Interviewer: How does a nanobody grip a surface that mixes small hydrophobic side chains with amides and charges? That is the problem at this site on an OmpA-like domain-containing protein from Pseudomonadota.

The target sequence is: MKPGRALQIAFNETETRLPDAGKARLLNLANAVREGRRFRLQLRAYAGGQDLSTSKARRMSLSRALAVRAFLIDKGVRSTQIDVRALGSKTNEKPVNRVDLILTKR

The starting nanobody is: QVQLQESGGGLVQAGGSLRLSCAASGTTSRINIIGWYRQAPGKERELVAGIFRNGSTYYADSVKSRFTISRDNAKNTVYLQMNSLKPEDTAVYYCAAYLIYDFQYDYWGQGTQVTVSS

Co-folded model of the target and the binder:
């Protein structure tokens, strides 16, 4: 299993709940990370949109990261394997509204 | 390469049953999950059920007591047994495959229509 960006989950501009389209991919990743205790996930969450202030973008991005984290924990990933970064609109990549799941080894 | 072929859809009266099949071919040894999604007109696609390589299963709450997912490894085929069908279950049903250690990519069948009449 290679380190790096393992999965990207796109969100609709106003949505902070985990979209159903990403659930099977998250289940697949959770299974691999749960079985390999030396692996960690960094969740980098972003939000952007029309009339979205810096503080609102950060809060939306945090909500997205926590939704993904909650799903992973519910599927058996240890909380000590997950780091969250709520980055608001601080991204040059598209789609802006997303969570990147970055796999690292320890 | 993985190819998926759904079958078993059709018209059924409310309260009835159908069994959907998802036959997998190609590099099937790399599949970790086969899942069933459904999409009703005007609605987003939803994950209904899934079965992992190790045999563990997932069900959406809306179908948990009525649908059963199973696998026949000899035939590389996954089944979705749908009982106590309701008009709300009317949708195109898709199977999808997700690979070991390749988490972004998925493979999809073409879909099979399930119509539940009152």

Designer: It has to cover the nonpolar patches while giving the polar groups suitable partners. All the structures and binding effects we discuss are computed, not measured. Numbering runs sequentially along each chain, without an antibody scheme.

Interviewer: The first trial changes the binder's CDR1 and CDR3 with p.Asn32Lys/p.Phe103Leu. What happens?

Designer: The modelled interaction gets much weaker. In the parent sequence, Asn32 hydrogen-bonds to target Asn28, while Phe103 lies against target Met1, Asn28, Leu29 and Ala32. The variant has no reliable placement, and either substitution could be responsible.

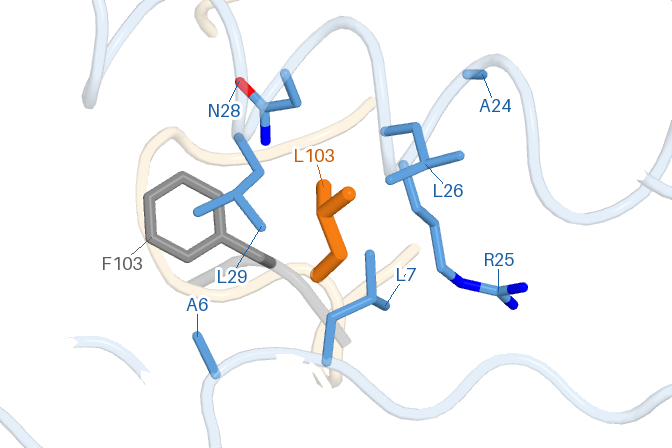
The binder's p.Phe103Leu, overlaid on the earlier pose near target Asn28 and Leu29, with the old side chain gray, the new one orange and target residues blue. Throughout, dashed lines are the polar contacts of just the one model drawn; the text counts only contacts that most of the models share.

Interviewer: What about p.Gln104Glu, in CDR3?

Designer: It is expected to reduce affinity. Gln104 hydrogen-bonds to the backbone of target Gln8, on a strand. Glutamate has a similar shape but adds a negative charge, and its binding arrangement here is too uncertain to explain the loss.

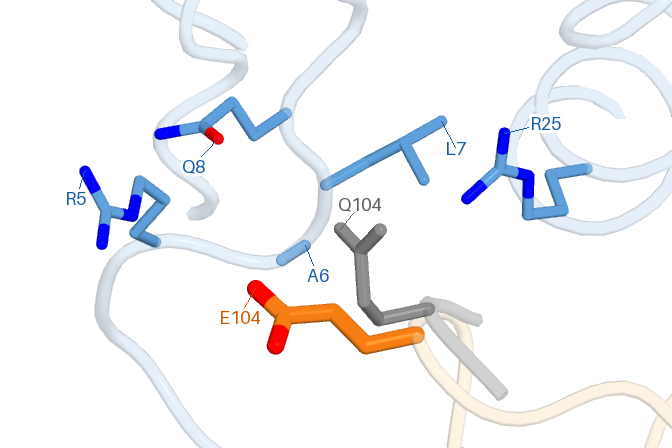
The binder's p.Gln104Glu beside target Leu7, Gln8 and Arg25.

Interviewer: And the shorter acid, p.Gln104Asp?

Designer: The modelled interaction weakens here too. Aspartate might not reach the target's Gln8 backbone as glutamine does, but with no dependable pose that is conjecture. We keep the starting design.

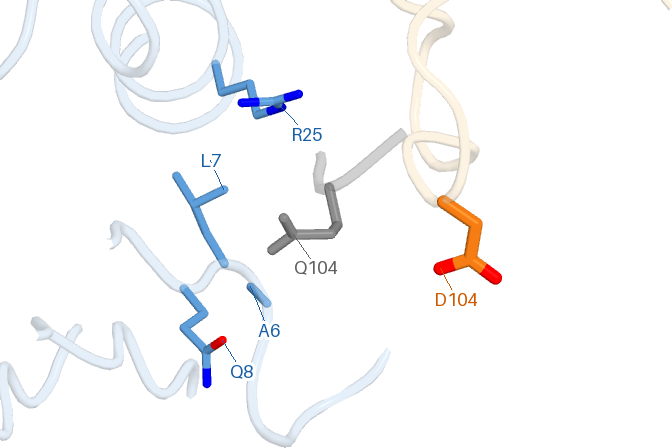
The binder's p.Gln104Asp, overlaid on the earlier pose near target Gln8 and Arg25.

Interviewer: Further along CDR3, what does p.Asp106Ser do?

Designer: It is expected to enhance affinity, and it joins the parent sequence. Asp106 forms a salt bridge with target Arg25, whereas serine makes no lasting contact, so the contacts don't explain the gain. An exposed salt bridge can be worth little, because both charges must give up some water.

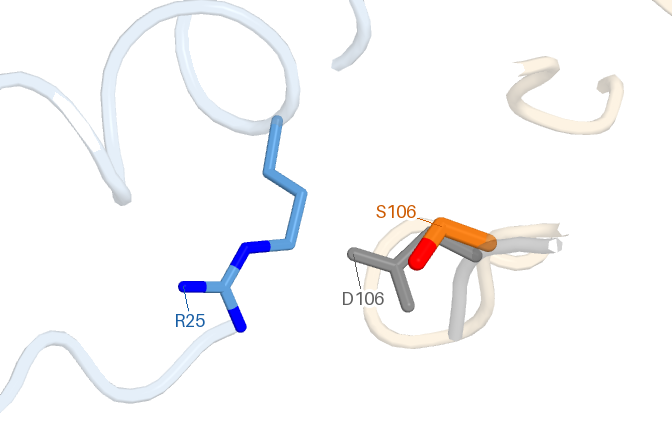
The binder's p.Asp106Ser near target Arg25.

Interviewer: On that background, how does p.Gln104Glu/p.Tyr105Lys fare?

Designer: The modelled interaction gets stronger, and both substitutions carry forward. Glu104 retains the hydrogen bond to the target's Gln8 backbone, adds contact with Leu7 and forms a salt bridge with Arg25. Neither tyrosine nor lysine at binder position 105 touches the target consistently.

Interviewer: Why does this differ from the earlier glutamate?

Designer: Perhaps removing the binder's Asp106 leaves target Arg25 free for Glu104, or perhaps Lys105 alters the loop's charge or shape. Both neighbours differ from that trial, so no single substitution can take the credit.

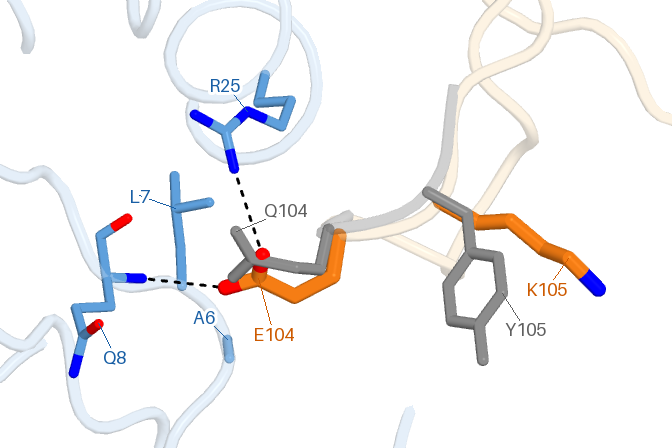
The binder's p.Gln104Glu/p.Tyr105Lys with target Leu7, Gln8 and Arg25.

Interviewer: Next is p.Phe103Asp, in the same loop.

Designer: A large drop in affinity is predicted. Phe103 now covers target Met1, Ala6, Asn28, Leu29 and Ala32, a mostly nonpolar patch between helix and strand. The aspartate variant has no convincing pose, plausibly because a small, charged group is costly to bury there.

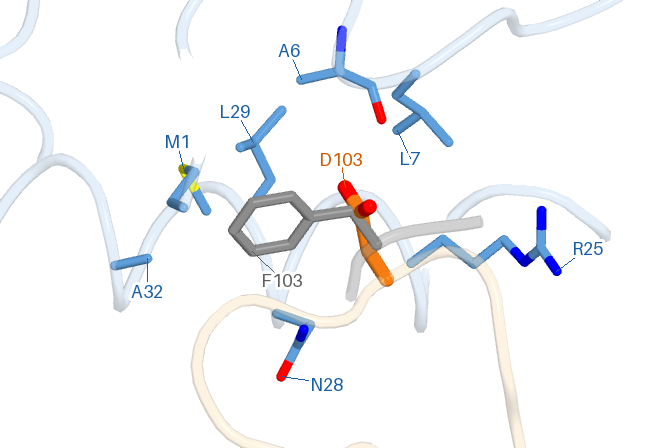
The binder's p.Phe103Asp near target Ala6, Asn28, Leu29 and Ala32.

Interviewer: And p.Ile33Asp, in CDR1?

Designer: That makes the modelled interaction far weaker. Ile33 rests against Leu27 and Asn28 on the target helix. The variant cannot be placed with confidence, but exchanging hydrocarbon for a carboxylate probably spoils that close, dry contact.

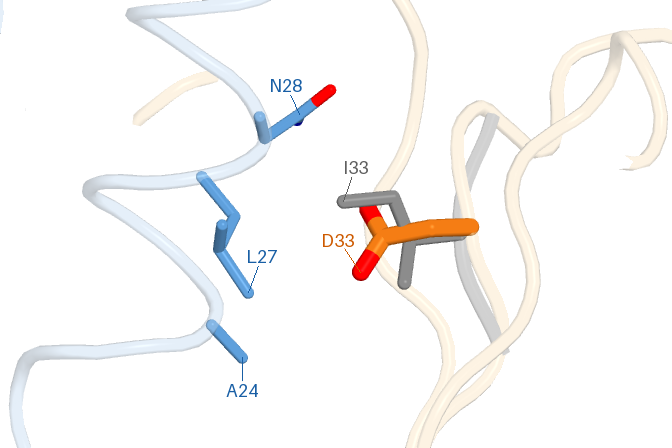
The binder's p.Ile33Asp, overlaid on the earlier pose near target Ala24, Leu27 and Asn28.

Interviewer: What does p.Asn54Asp do in CDR2?

Designer: It is expected to reduce affinity. Asn54 only grazes target Asn31. Aspartate gains a salt bridge with target Arg34 but also sits near Glu35, and that repulsion may outweigh the attraction. The parent sequence stands.

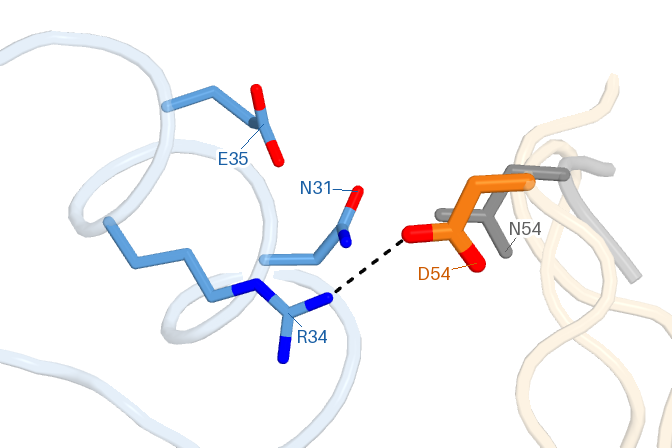
The binder's p.Asn54Asp with target Asn31, Arg34 and Glu35.

Interviewer: Back in CDR1, what about p.Ile33Leu?

Designer: The modelled interaction gets much stronger, and this becomes the parent sequence. Isoleucine touches target Leu27 and Asn28, while leucine touches Ala24 and Asn28. In the binder's framework, Tyr37 gains a hydrogen bond to the backbone of target Asp20, and the Leu47 backbone also bonds to Asp20. Binder Tyr101 loses contact with target Ala32. Leucine branches farther from the backbone than isoleucine, which may let the nanobody settle more snugly along the helix.

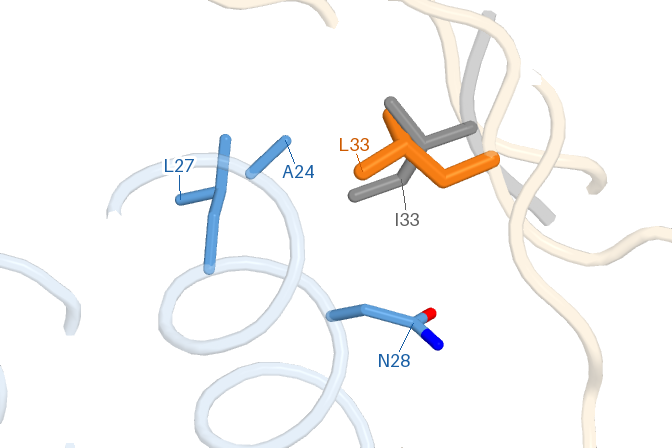
The binder's p.Ile33Leu with target Ala24, Leu27 and Asn28.

Interviewer: Next door, how does p.Asn32Phe do?

Designer: Predicted affinity falls sharply. Asn32 now hydrogen-bonds to both Asn28 and Asn31 of the target. A phenyl ring can make neither bond and needs more room, which may be why no credible pose emerges.

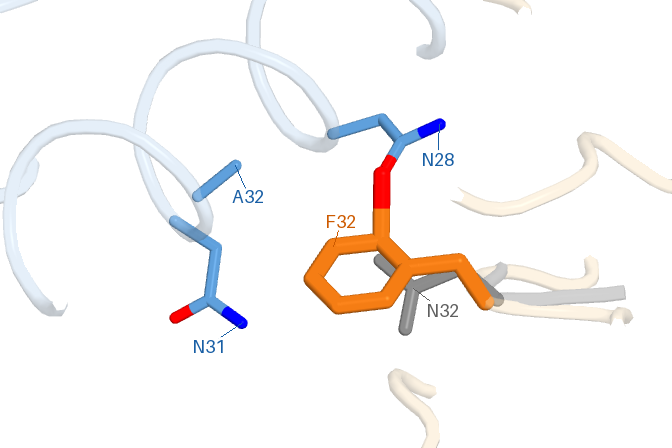
The binder's p.Asn32Phe near target Asn28, Asn31 and Ala32.

Interviewer: And p.Phe103Tyr, in CDR3?

Designer: The modelled interaction is essentially unchanged. Tyrosine keeps phenylalanine's contacts with target Ala6, Asn28, Leu29 and Ala32, and also reaches Met1. The ring seems to do the work, with the hydroxyl merely tolerated. Phe103 stays.

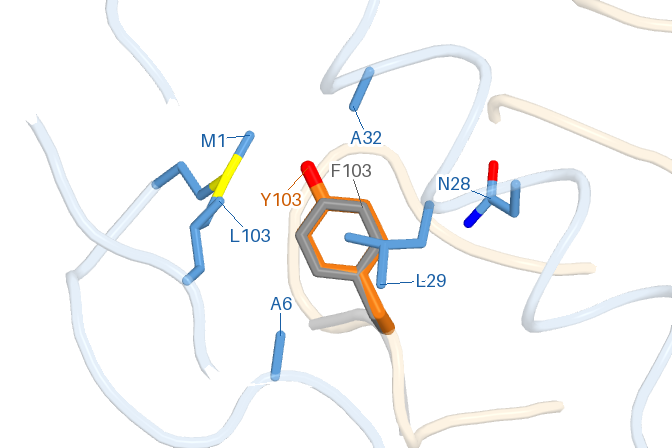
The binder's p.Phe103Tyr with target Met1, Ala6, Asn28, Leu29 and Ala32.

Interviewer: What about an amide there, p.Phe103Asn?

Designer: It is expected to reduce affinity greatly. Asn103 touches target Met1 and Arg25 and hydrogen-bonds to Arg25 and Asn28, but abandons Ala6, Leu29 and Ala32. Both framework bonds to target Asp20 disappear, as does binder Leu33's contact with Asn28. The new polar bonds apparently cannot replace the ring's coverage.

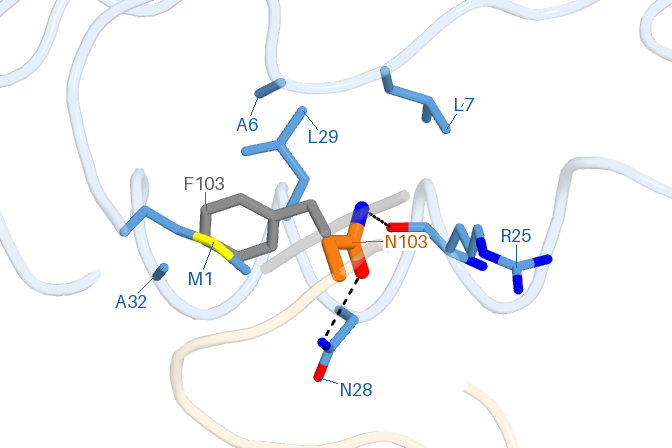
The binder's p.Phe103Asn with target Met1, Arg25, Asn28 and Leu29.

Interviewer: And p.Phe103Lys?

Designer: The result is a much weaker modelled interaction, with no trustworthy pose. Lysine offers some hydrocarbon, but its flexible chain and charged tip are probably a poor match for the patch that the ring covers.

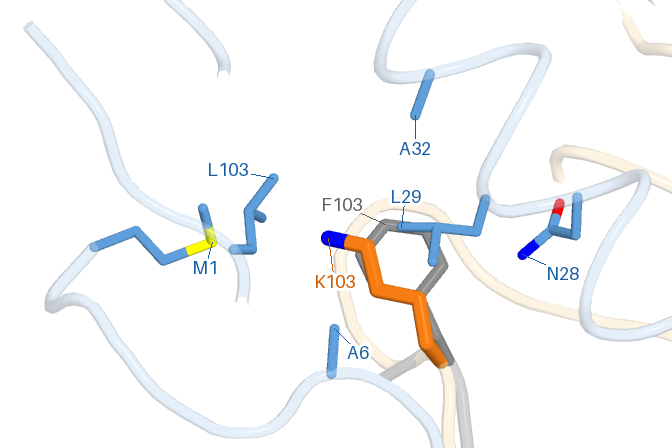
The binder's p.Phe103Lys near target Ala6, Asn28, Leu29 and Ala32.

Interviewer: What happens with p.Tyr98Thr/p.Phe103Tyr, both in CDR3?

Designer: Together they are expected to reduce affinity substantially. Tyr98 spans target Ala24, Arg25 and Asn28, while threonine reaches only Asn28, though with a hydrogen bond. Tyr103 touches Met1 but misses Ala6. The framework bonds to target Asp20 are lost, along with binder Glu104's salt bridge to Arg25. Since p.Phe103Tyr alone is neutral, losing the Tyr98 ring is the likely cause.

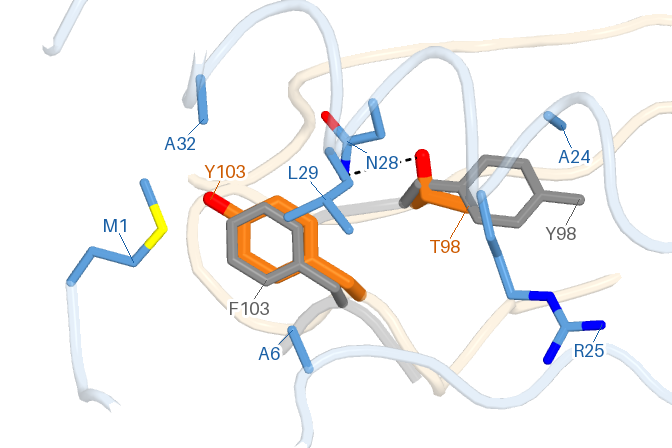
The binder's p.Tyr98Thr/p.Phe103Tyr with target Ala24, Arg25, Asn28 and Leu29.

Interviewer: And p.Phe52Gly/p.Phe103Lys, in CDR2 and CDR3?

Designer: The modelled interaction weakens greatly, and the pose is unresolved. Phe52 lies across target Leu27, Asn28 and Asn31, and glycine has no side chain to cover them. But p.Phe103Lys is already very damaging alone, so this says little about glycine's own cost.

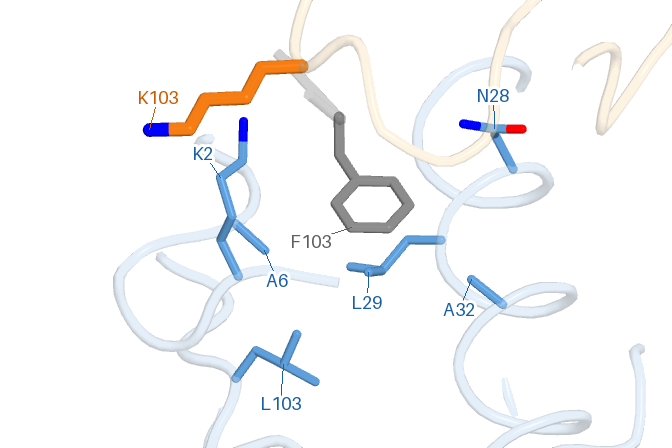
The binder's p.Phe103Lys, from the paired substitution, near target Ala6, Asn28 and Leu29.

Interviewer: How does p.Tyr98Thr/p.Phe103Trp fare?

Designer: Expected affinity is far lower, with no well-defined complex. Threonine removes the ring over target Ala24 and Arg25, while tryptophan puts a larger one where Phe103 meets Leu29 and Ala32. The other Thr98 variant also does badly, so tryptophan cannot be judged separately.

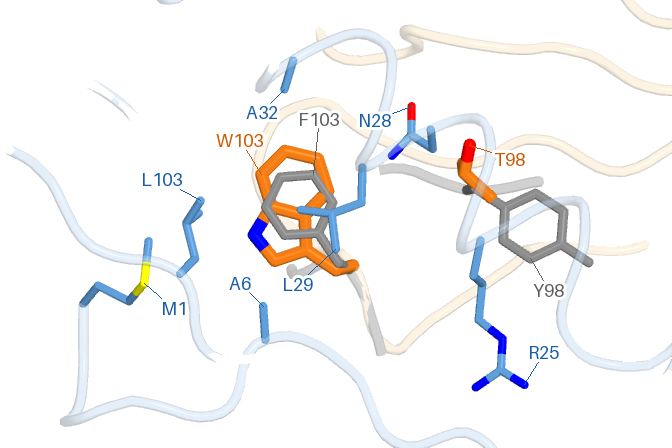
The binder's p.Tyr98Thr/p.Phe103Trp with target Arg25, Asn28, Leu29 and Ala32.

Interviewer: What about p.Phe52Trp/p.Glu104Val?

Designer: This pair makes the modelled interaction much weaker. Trp52 keeps target Leu27 and Asn31 but loses Asn28. Val104 only brushes Ala6 and Arg25, without glutamate's salt bridge or its bond to the Gln8 backbone. The framework loses hydrogen bonds to target Asp20 and Ala21, and binder Glu46 approaches the like-charged Asp20, although Tyr101 regains target Ala32. Either substitution could drive the loss.

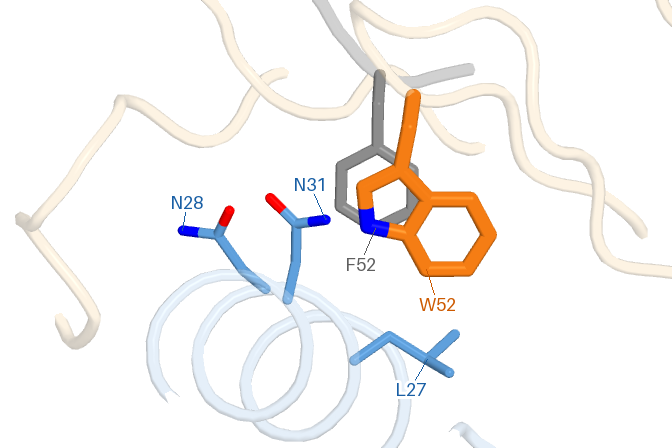
The binder's p.Phe52Trp with target Leu27, Asn28 and Asn31.

Interviewer: And p.Leu33Arg, in CDR1?

Designer: It is expected to reduce affinity markedly. Leu33 fits against target Ala24 and Asn28, whereas the arginine variant has no reliable placement. Taken with the aspartate result, this suggests that the spot suits neither charge.

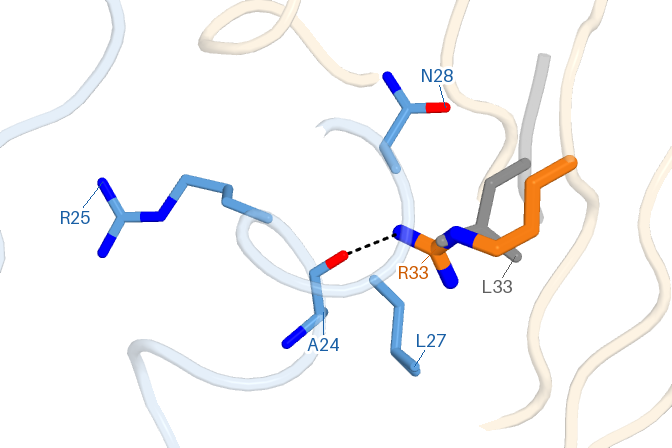
The binder's p.Leu33Arg near target Ala24, Arg25, Leu27 and Asn28.

Interviewer: What does p.Phe103Ile do?

Designer: The modelled interaction gets far weaker. Isoleucine touches only target Met1 and Leu29, giving up Ala6, Asn28 and Ala32. The framework bonds to target Asp20 vanish, as does binder Glu104's bond to the Gln8 backbone. Hydrophobicity alone seems insufficient without the breadth of a flat ring.

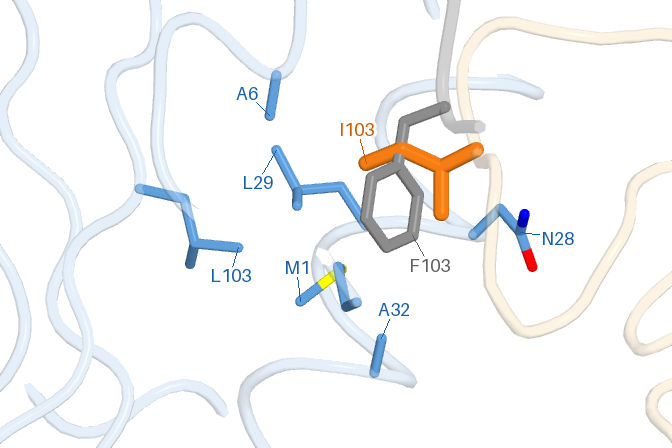
The binder's p.Phe103Ile with target Met1, Ala6, Leu29 and Ala32.

Interviewer: Which design comes out best overall?

Designer: The one carrying p.Ile33Leu/p.Gln104Glu/p.Tyr105Lys/p.Asp106Ser. Its interface is confidently modelled, and its predicted interaction is much stronger than the starting design's.

Its sequence is: QVQLQESGGGLVQAGGSLRLSCAASGTTSRINLIGWYRQAPGKERELVAGIFRNGSTYYADSVKSRFTISRDNAKNTVYLQMNSLKPEDTAVYYCAAYLIYDFEKSYWGQGTQVTVSS

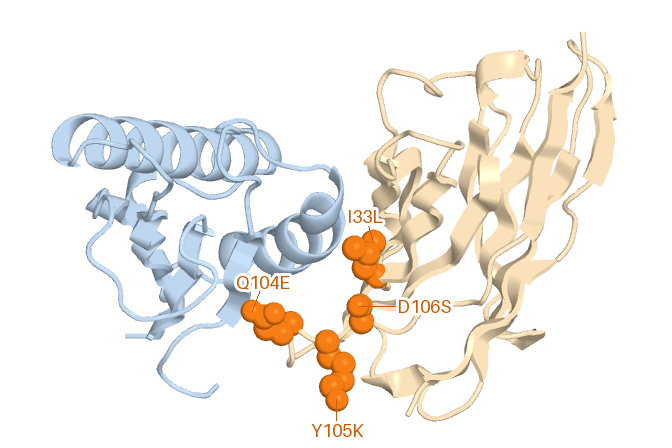
The whole final complex, with the target pale blue, the binder pale orange and side chains that differ from the start as orange spheres.

Interviewer: So what does this target want from a binder?

Designer: The predictions favor surrounding target Asn28 with well-fitted nonpolar groups and hydrogen bonds. On the binder, that means phenylalanine or tyrosine at 103, leucine at 33 and the amide of Asn32, probably with the rings of Tyr98 and Phe52 retained. Framework Tyr37 and Leu47 hold the helix near target Asp20. Binder Glu104 links the target's Gln8 backbone and Arg25, and is favored in the company of Lys105 and Ser106.

They disfavor charges at binder positions 33 and 103, a non-aromatic side chain at 103, a bulky ring at 32, and an acid at 54, where the salt bridge comes with a like charge nearby.